# Designing a minibinder against ribosomal protein bL20

The target is large ribosomal subunit protein bL20 from *Campylobacter curvus*.

Target sequence: MARVKTGVVRRRRHKKVLKLARGFFSARHKHFRKAKEQLERSLVYAYRDRRQKKRDFRRLWIVRINAACRLNDLSYSRFMNGLKKANIELDRKILADLAMNDAKAFAALAKQAKDALK

Starting binder sequence: SDENRELMRYLRRYIEFLREEIRAGKRIVERARREGRSPEIYRAILDAYEELKRSNRRSIRQARRLIEKLERQEREEEQ

Structure prediction before any mutation:
């Protein structure tokens, strides 16, 4: 234990220095620390947001794929089973992007799945 | 068929997009190193880049395999 009764004069100097330091740190360190914290938080959010987006995108990707399957007279389950039977491995990101951006190309993929289910 | 050729064109454009994302991510990592970012910030950026690279490379491989399958189908249709 470093508590010392004979430090009254040192405590007054220490308290005075802490008061000046708090004023100095409050003006500069608070702004600098806040800016650095915001930068670090932004980078942490980018990393965390990417992981969160991966889970959220999976659900959205399935909704998009299912809608395109319905336009091609398939259920999502039959479409995915057909692709498996055709040995076509595409992740849901590619399938959803295709479903959203190129209906003709998606129809080609749907035909691959239908042919494999026959 | 025209549908298969459309799908192959789409997949080739998608592969190039994924390759460009990897290149852009690499530039971000290199900039962070040159700027002397703190080790924790640099590690977070590097981890995000490595995950992006692995994910995009997997998607590229999948797309290439389908292109190859479709190319075989187009050759068989010509016979």
């Amino acid at each position: 234990m470093a508590r010392v009764k004979t430090g009254v004069v040192r405590r007054r100097r220490h308290k005075k220095v802490l008061k000046l330091a708090r004023g100095f740190f409050s003006a500069r360190h608070k702004h600098f620390r806040k800016a650095k914290e915001q930068l670090e938080r932004s980078l942490v959010y980018a990393y965390r947001d990417r992981r969160q987006k991966k889970r959220d995108f999976r659900r959205l990707w399935i909704v998009r794929i299912n809608a395109a399957c319905r336009l091609n007279d398939l259920s999502y389950s039959r479409f995915m089973n057909g692709l498996k039977k055709a040995n076509i491995e595409l992740d849901r990101k590619i399938l959803a992007d295709l479903a959203m951006n190129d209906a003709k190309a998606f129809a080609a993929l749907a035909k691959q799945a239908k042919d494999a289910l026959k | 068929s025209d549908e298969n050729r459309e799908l192959m064109r789409y997949l080739r454009r998608y592969i190039e997009f994924l390759r460009e994302e990897i290149r852009a991510g690499k530039r971000i990592v290199e900039r962070a190193r040159r700027e002397g970012r703190s080790p924790e910030i640099y590690r977070a950026i590097l981890d995000a880049y490595e995950e992006l690279k692995r994910s995009n490379r997997r998607s590229i491989r999948q797309a290439r395999r389908l292109i190859e399958k479709l190319e075989r189908q187009e050759r068989e249709e010509e016979q």

All structures and effects on binding described here are computed predictions, not measurements.

## 1. A24L

A24L leaves predicted binding about level with the starting design, our first reference. Ala24, in binder helix 1, has no steady target contact, whereas leucine reaches the target's Lys36, Leu39 and Glu40. The pose shifts, however, and losses elsewhere, including binder Arg65's salt bridge to target Glu89, may offset the gains. The swap is not kept.

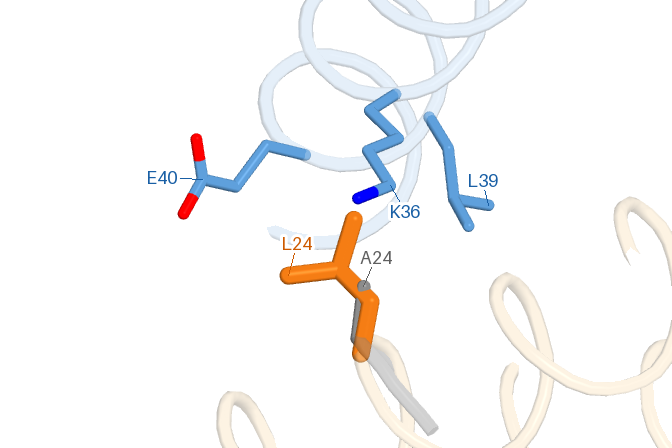
A24L, with the old side chain in gray, the new one in orange, and target Lys36, Leu39 and Glu40 in blue. Each close-up shows one of several predicted models, with close polar atoms joined by dashes; the description keeps to bonds found in a majority of the models.

## 2. N4H

N4H is predicted to impair binding and is dropped. Asn4 in binder helix 1 only grazes target Ala108 and Gln112. The histidine variant cannot be placed reliably on the target, so the contacts do not explain the loss.

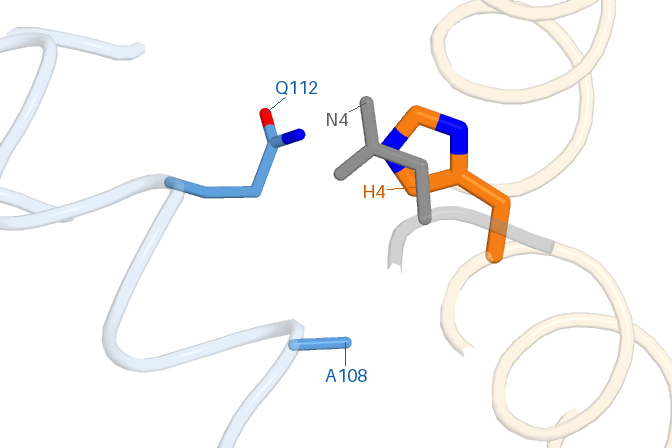
N4H beside target Ala108 and Gln112.

## 3. Y10F

Y10F gives a poorer predicted binder, so the reference stands. Tyr10 in binder helix 1 hydrogen-bonds to target Asp97 and rests against Leu98 and Asp102. Phenylalanine keeps the ring but lacks the hydroxyl, which suggests that a hydrogen-bond donor matters here, although the variant's pose is uncertain.

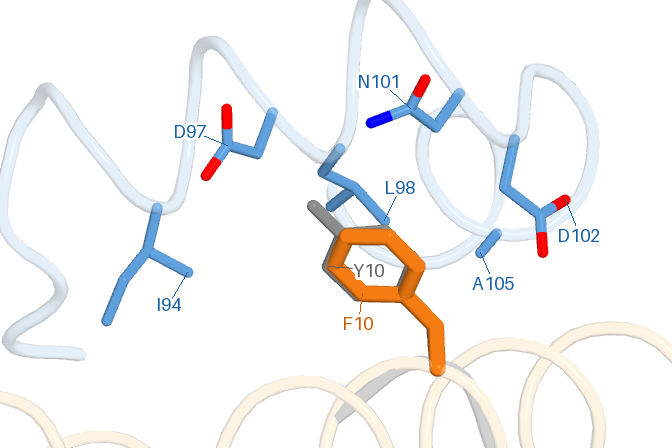
Y10F among target residues including Asp97, Leu98 and Asp102.

## 4. E21W

E21W is expected to reduce affinity and is discarded. Glu21 in binder helix 1 makes marginal contact with target Lys93. Tryptophan adds bulk and removes a complementary charge, but without a dependable pose the cause stays open.

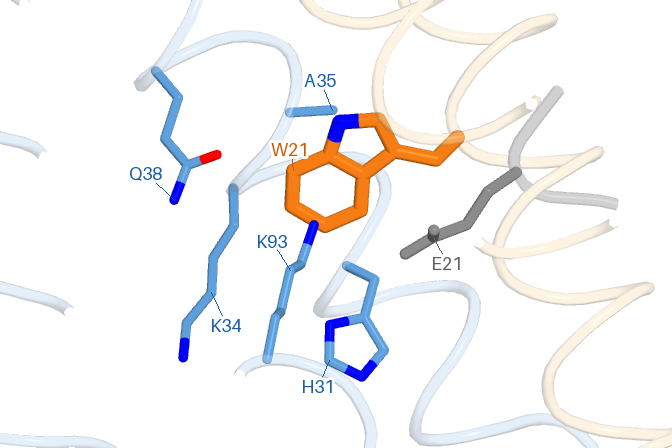
E21W with target His31, Lys34, Gln38 and Lys93.

## 5. Q62V

With Q62V, predicted binding hardly changes, and the reference stays. Gln62 in binder helix 2 lies against target loop residues Glu89 and Leu90, while valine meets Ile88 and Glu89 in a shifted pose. Binder Ser59 loses its hydrogen bond to target Asp91 and binder Asp2 gains a salt bridge to target Lys104, part of an apparently even exchange.

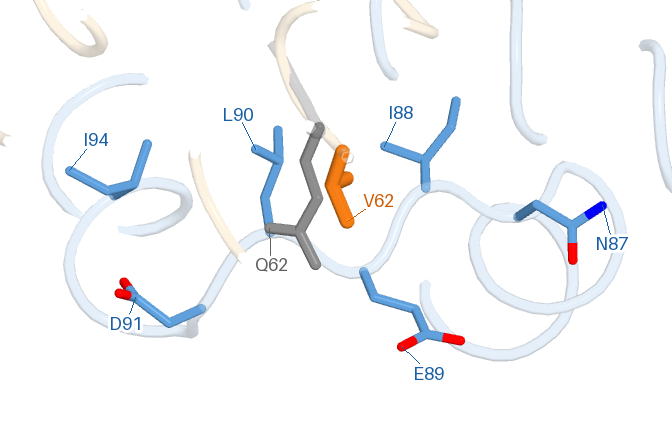
Q62V beside target Ile88, Glu89, Leu90 and Asp91.

## 6. K69Q

The K69Q swap is predicted to impair binding and is not kept. Lys69 in binder helix 2 leans on target Ile88. Lysine's long hydrocarbon stem may suit that nonpolar neighbor better than glutamine does, though no trustworthy pose emerges to support the idea.

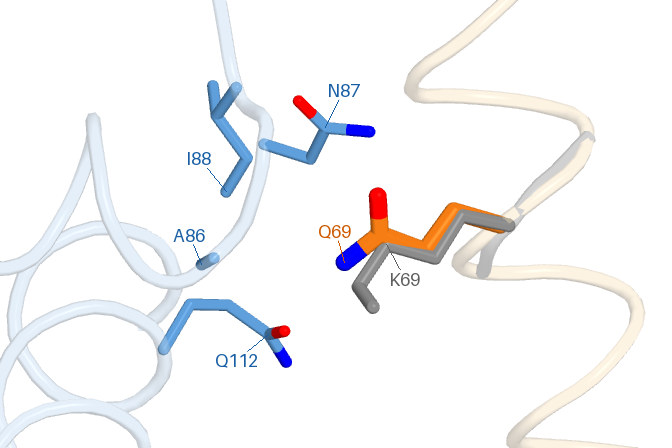
K69Q near target Ala86, Asn87, Ile88 and Gln112.

## 7. Y10L

Y10L is expected to reduce affinity sharply, and tyrosine stays. Leucine offers neither binder Tyr10's hydrogen bond to target Asp97 nor its flat ring against target Leu98. The new pose is unresolved, but a loss larger than phenylalanine's suggests that the ring and the polar group both contribute.

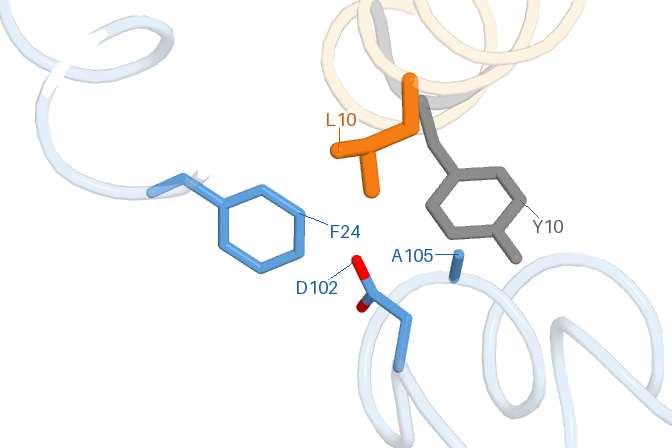
Y10L with target Phe24, Asp102 and Ala105.

## 8. E6K

E6K makes a poorer predicted binder and is set aside. Glu6 in binder helix 1 touches target Asp102, Lys104 and Ala105, with its negative charge close to that of Asp102. Lysine might simply trade that repulsion for one with Lys104, but the variant's placement is too uncertain to tell.

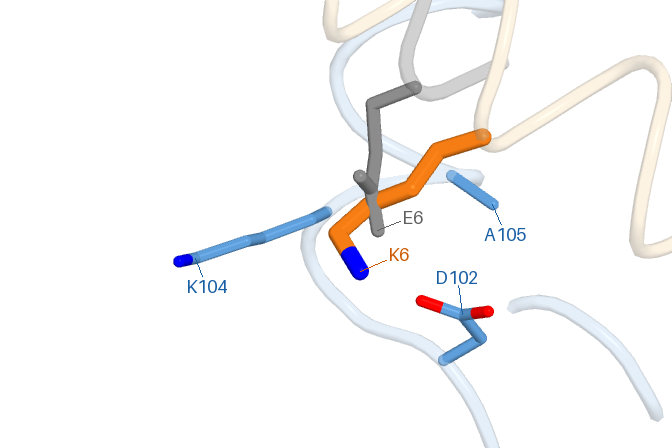
E6K beside target Asp102, Lys104 and Ala105.

## 9. L52M

L52M has little effect on predicted affinity and is not carried forward. Leu52 in binder helix 2 has no stable target partner, and methionine merely brushes target Arg50. As the pose moves, binder Tyr10 and Tyr14 meet target Phe32 while helix 2 loses contacts along the target loop, perhaps cancelling any benefit.

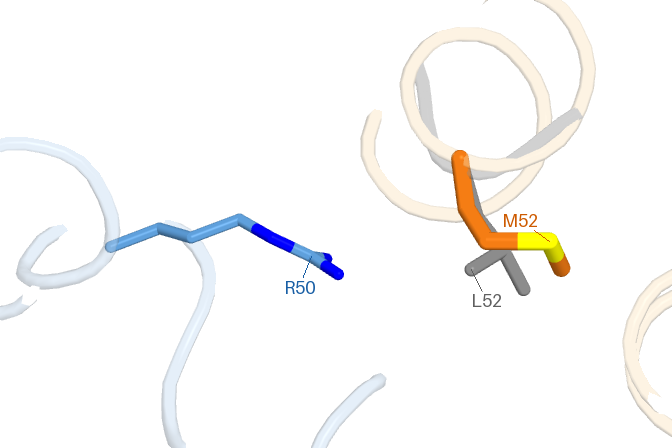
L52M near target Arg50.

## 10. N4Y

N4Y is predicted to impair binding, leaving the reference unchanged. Binder Asn4 lightly touches target Ala108 and Gln112, and the tyrosine variant has no well-defined pose. Together with N4H, this hints that rings fit poorly at this edge of the interface.

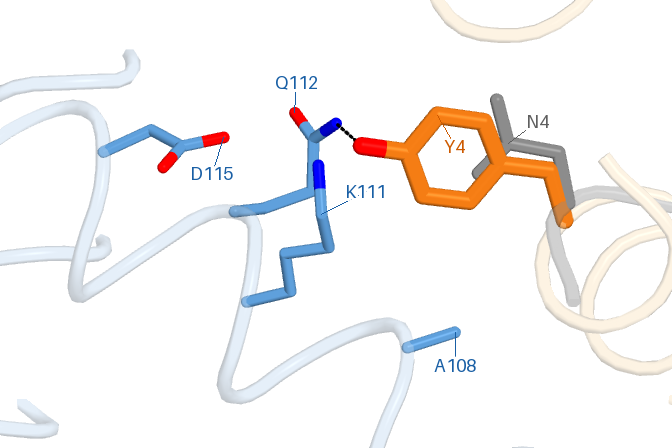
N4Y with target Ala108, Lys111, Gln112 and Asp115.

## 11. Y14Q

Predicted binding is about the same with Y14Q, which is not adopted. At this position in binder helix 1, tyrosine and glutamine both lie against target Ile94, so the ring seems dispensable. New salt bridges in the shifted pose, from binder Arg13 to target Asp102 and binder Glu21 to target Lys93, could also be compensating for its loss.

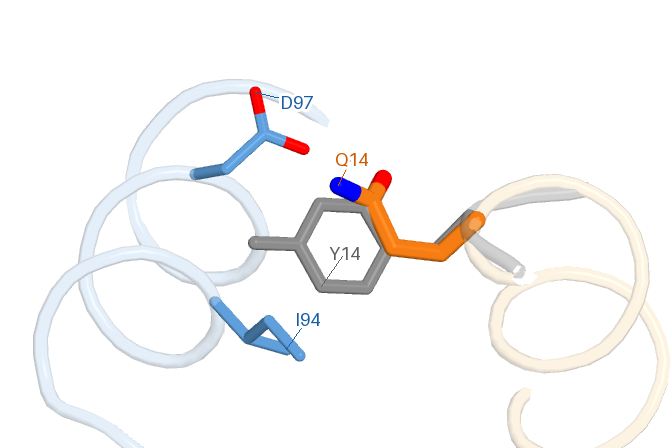
Y14Q beside target Ile94 and Asp97.

## 12. Y10H

Y10H is predicted to improve binding and becomes the reference. Like binder Tyr10, histidine hydrogen-bonds to target Asp97 and sits against Leu98, but it also hydrogen-bonds to target Asp102. The pose adjusts, and binder Arg13 forms a salt bridge with that same aspartate.

A compact ring with polar nitrogens plausibly suits a nonpolar patch flanked by acids. This reading fits the other swaps here: phenylalanine supplies only the ring, and leucine supplies neither ring nor donor.

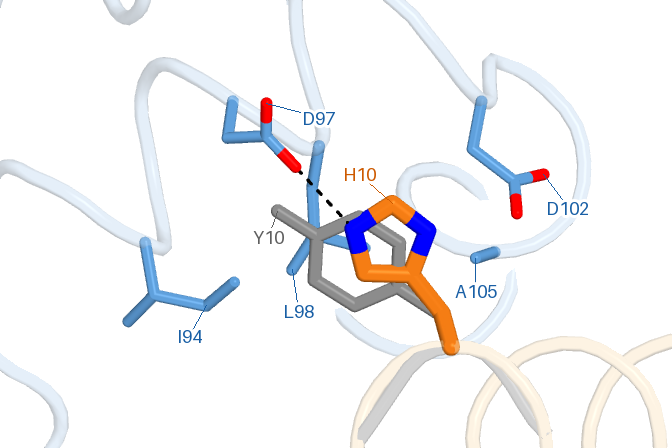
Y10H among target residues including Asp97, Leu98 and Asp102.

## 13. Y14R

Y14R, made on the His10 design, is expected to enhance affinity and joins the reference. Before the swap, binder Tyr14 hydrogen-bonds to target Asp91 and touches Ile94. In the shifted pose, arginine instead lies against target Asp97 and forms a salt bridge with it.

That pairing appears to outweigh the nearby positive charge of target Lys93. Uncharged glutamine brings no gain here, which also points to charge, although that swap is made with Tyr10 present.

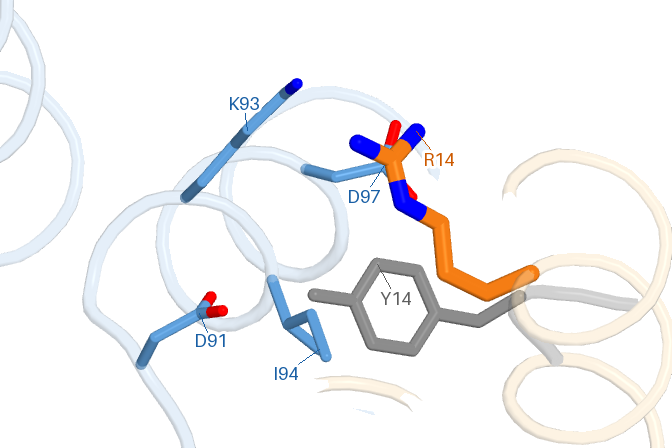
Y14R with target Asp91, Lys93, Ile94 and Asp97.

## 14. A48D

A48D yields a comparable predicted binder, so alanine stays. Ala48 in binder helix 2 nestles against target Leu43 and Tyr47. As the pose shifts, aspartate keeps Tyr47, gives up Leu43 and forms a salt bridge with target Arg50. The bridge may only repay the lost nonpolar contact and the cost of shielding a charge from water.

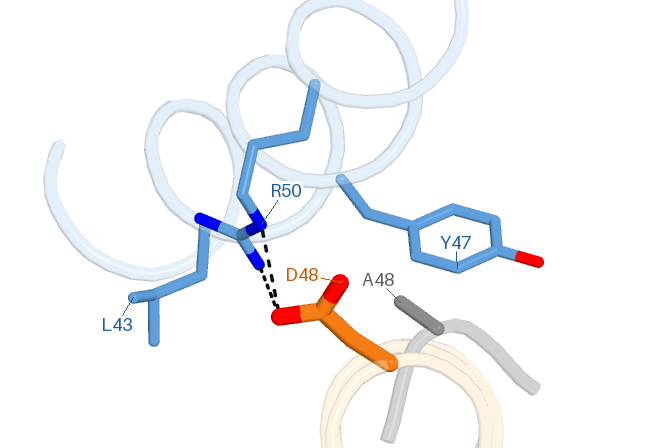
A48D beside target Leu43, Tyr47 and Arg50.

## 15. D47I

D47I is expected to reduce affinity and is dropped. Asp47 in binder helix 2 makes no lasting target contact, and isoleucine only skims target Tyr47. The altered pose adds packing elsewhere, so the contacts do not account for the loss. Leaving a nonpolar side chain exposed is one possible cost.

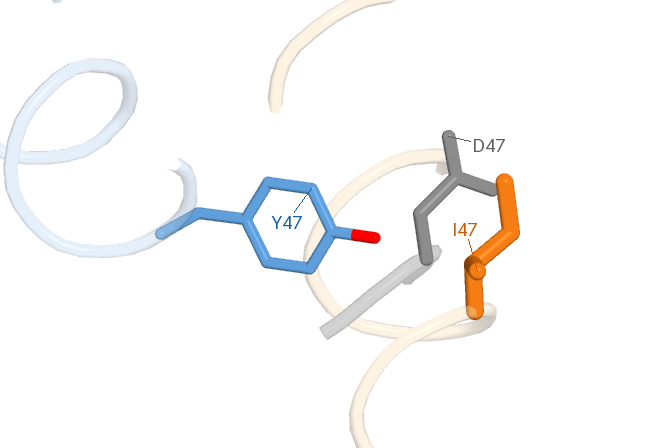
D47I near target Tyr47.

## 16. E3M

E3M is predicted to improve binding slightly and is carried forward with His10 and Arg14. Glu3 in binder helix 1 contacts target Lys104 and Ala108. With a shift in pose, methionine keeps both and extends to Ala107 and Lys111. Its flexible, nonpolar chain probably suits this surface of alanine methyl groups and lysine stems.

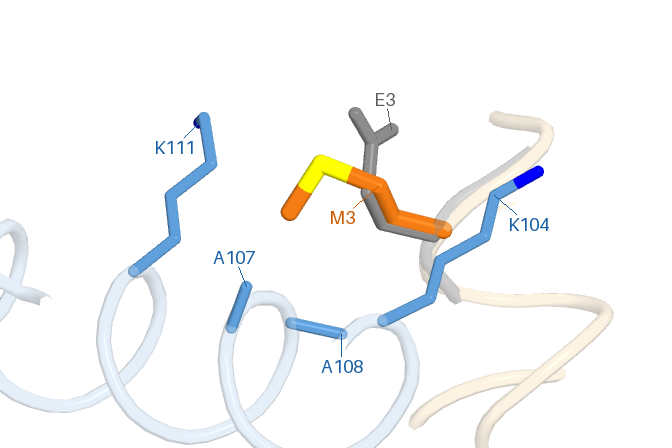
E3M with target Lys104, Ala107, Ala108 and Lys111.

## 17. L66V

L66V leaves expected affinity essentially unchanged and is not kept. Leu66 in binder helix 2 covers target Ile88 and Leu90, while the shorter valine reaches only Leu90. New packing in the shifted pose may compensate: binder Leu11 meets target Leu90, and binder Ile28 meets target Leu39 and Leu43.

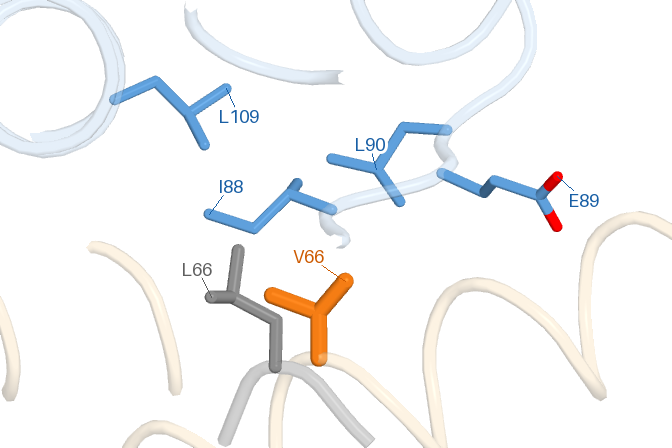
L66V beside target Ile88, Glu89, Leu90 and Leu109.

## 18. E21Q

E21Q makes little difference to predicted binding, and the reference holds. Binder Glu21 now has a salt bridge to target Lys93, whereas glutamine finds no steady partner and the pose moves. The bridge thus seems dispensable, hinting that tryptophan's earlier penalty comes from bulk more than lost charge, though the backgrounds differ.

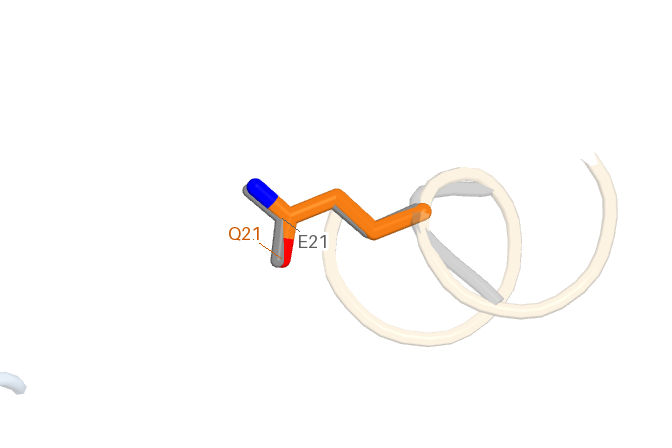
E21Q, with no target residue close enough to be drawn.

## 19. S55D

S55D is predicted to bind about as well as the reference and is not adopted. Ser55 in binder helix 2 has no regular target contact. After the swap the pose shifts, and both Asp55 and binder Glu51 form salt bridges with target Lys54. Competition from water may leave such pairs little net value.

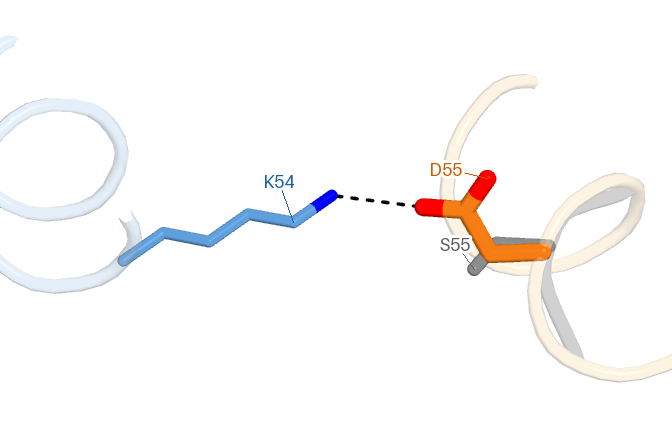
S55D near target Lys54.

## The final design and what the target favors

The best design is the one from trial 16, carrying E3M+Y10H+Y14R. It is a far better predicted binder than the start, and its interface is modelled with moderate confidence.

Final binder sequence: SDMNRELMRHLRRRIEFLREEIRAGKRIVERARREGRSPEIYRAILDAYEELKRSNRRSIRQARRLIEKLERQEREEEQ

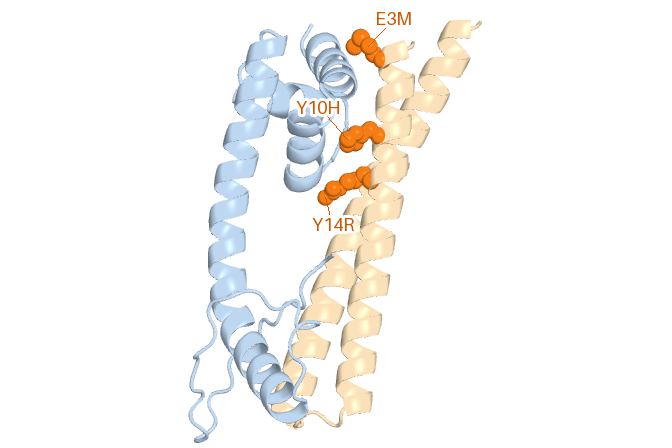
The final complex, with the target in pale blue, the binder in pale orange and the side chains changed by E3M+Y10H+Y14R as orange spheres.

The predictions favor a binder whose first helix matches the target's Asp97, Leu98 and Asp102. Binder position 10 does best with a ring that can donate hydrogen bonds, histidine ahead of tyrosine. Position 14 favors arginine facing target Asp97, while binder Arg13 pairs with target Asp102. At position 3, methionine adds a little, apparently through nonpolar packing, near where binder Leu7 lies against target Leu98, Ala105, Ala108 and Leu109.

The second helix supports the interface through binder Ser59, Gln62, Leu66 and Lys69, along the target stretch from Ala86 to Asp91. Valine is tolerated at 62 or 66, while lysine is preferred to glutamine at 69. Farther away, binder Ile41 and Ile45 rest on target Glu40 and Leu43, though neither is tested by a swap.

The predictions argue against purely nonpolar side chains at binder position 10, especially leucine, and against rings at 4, lysine at 6, tryptophan at 21 and isoleucine at 47. Extra packing at 24 and new salt bridges at 48 or 55 bring no clear predicted gain, so a new contact has to be weighed against what changes across the rest of the interface.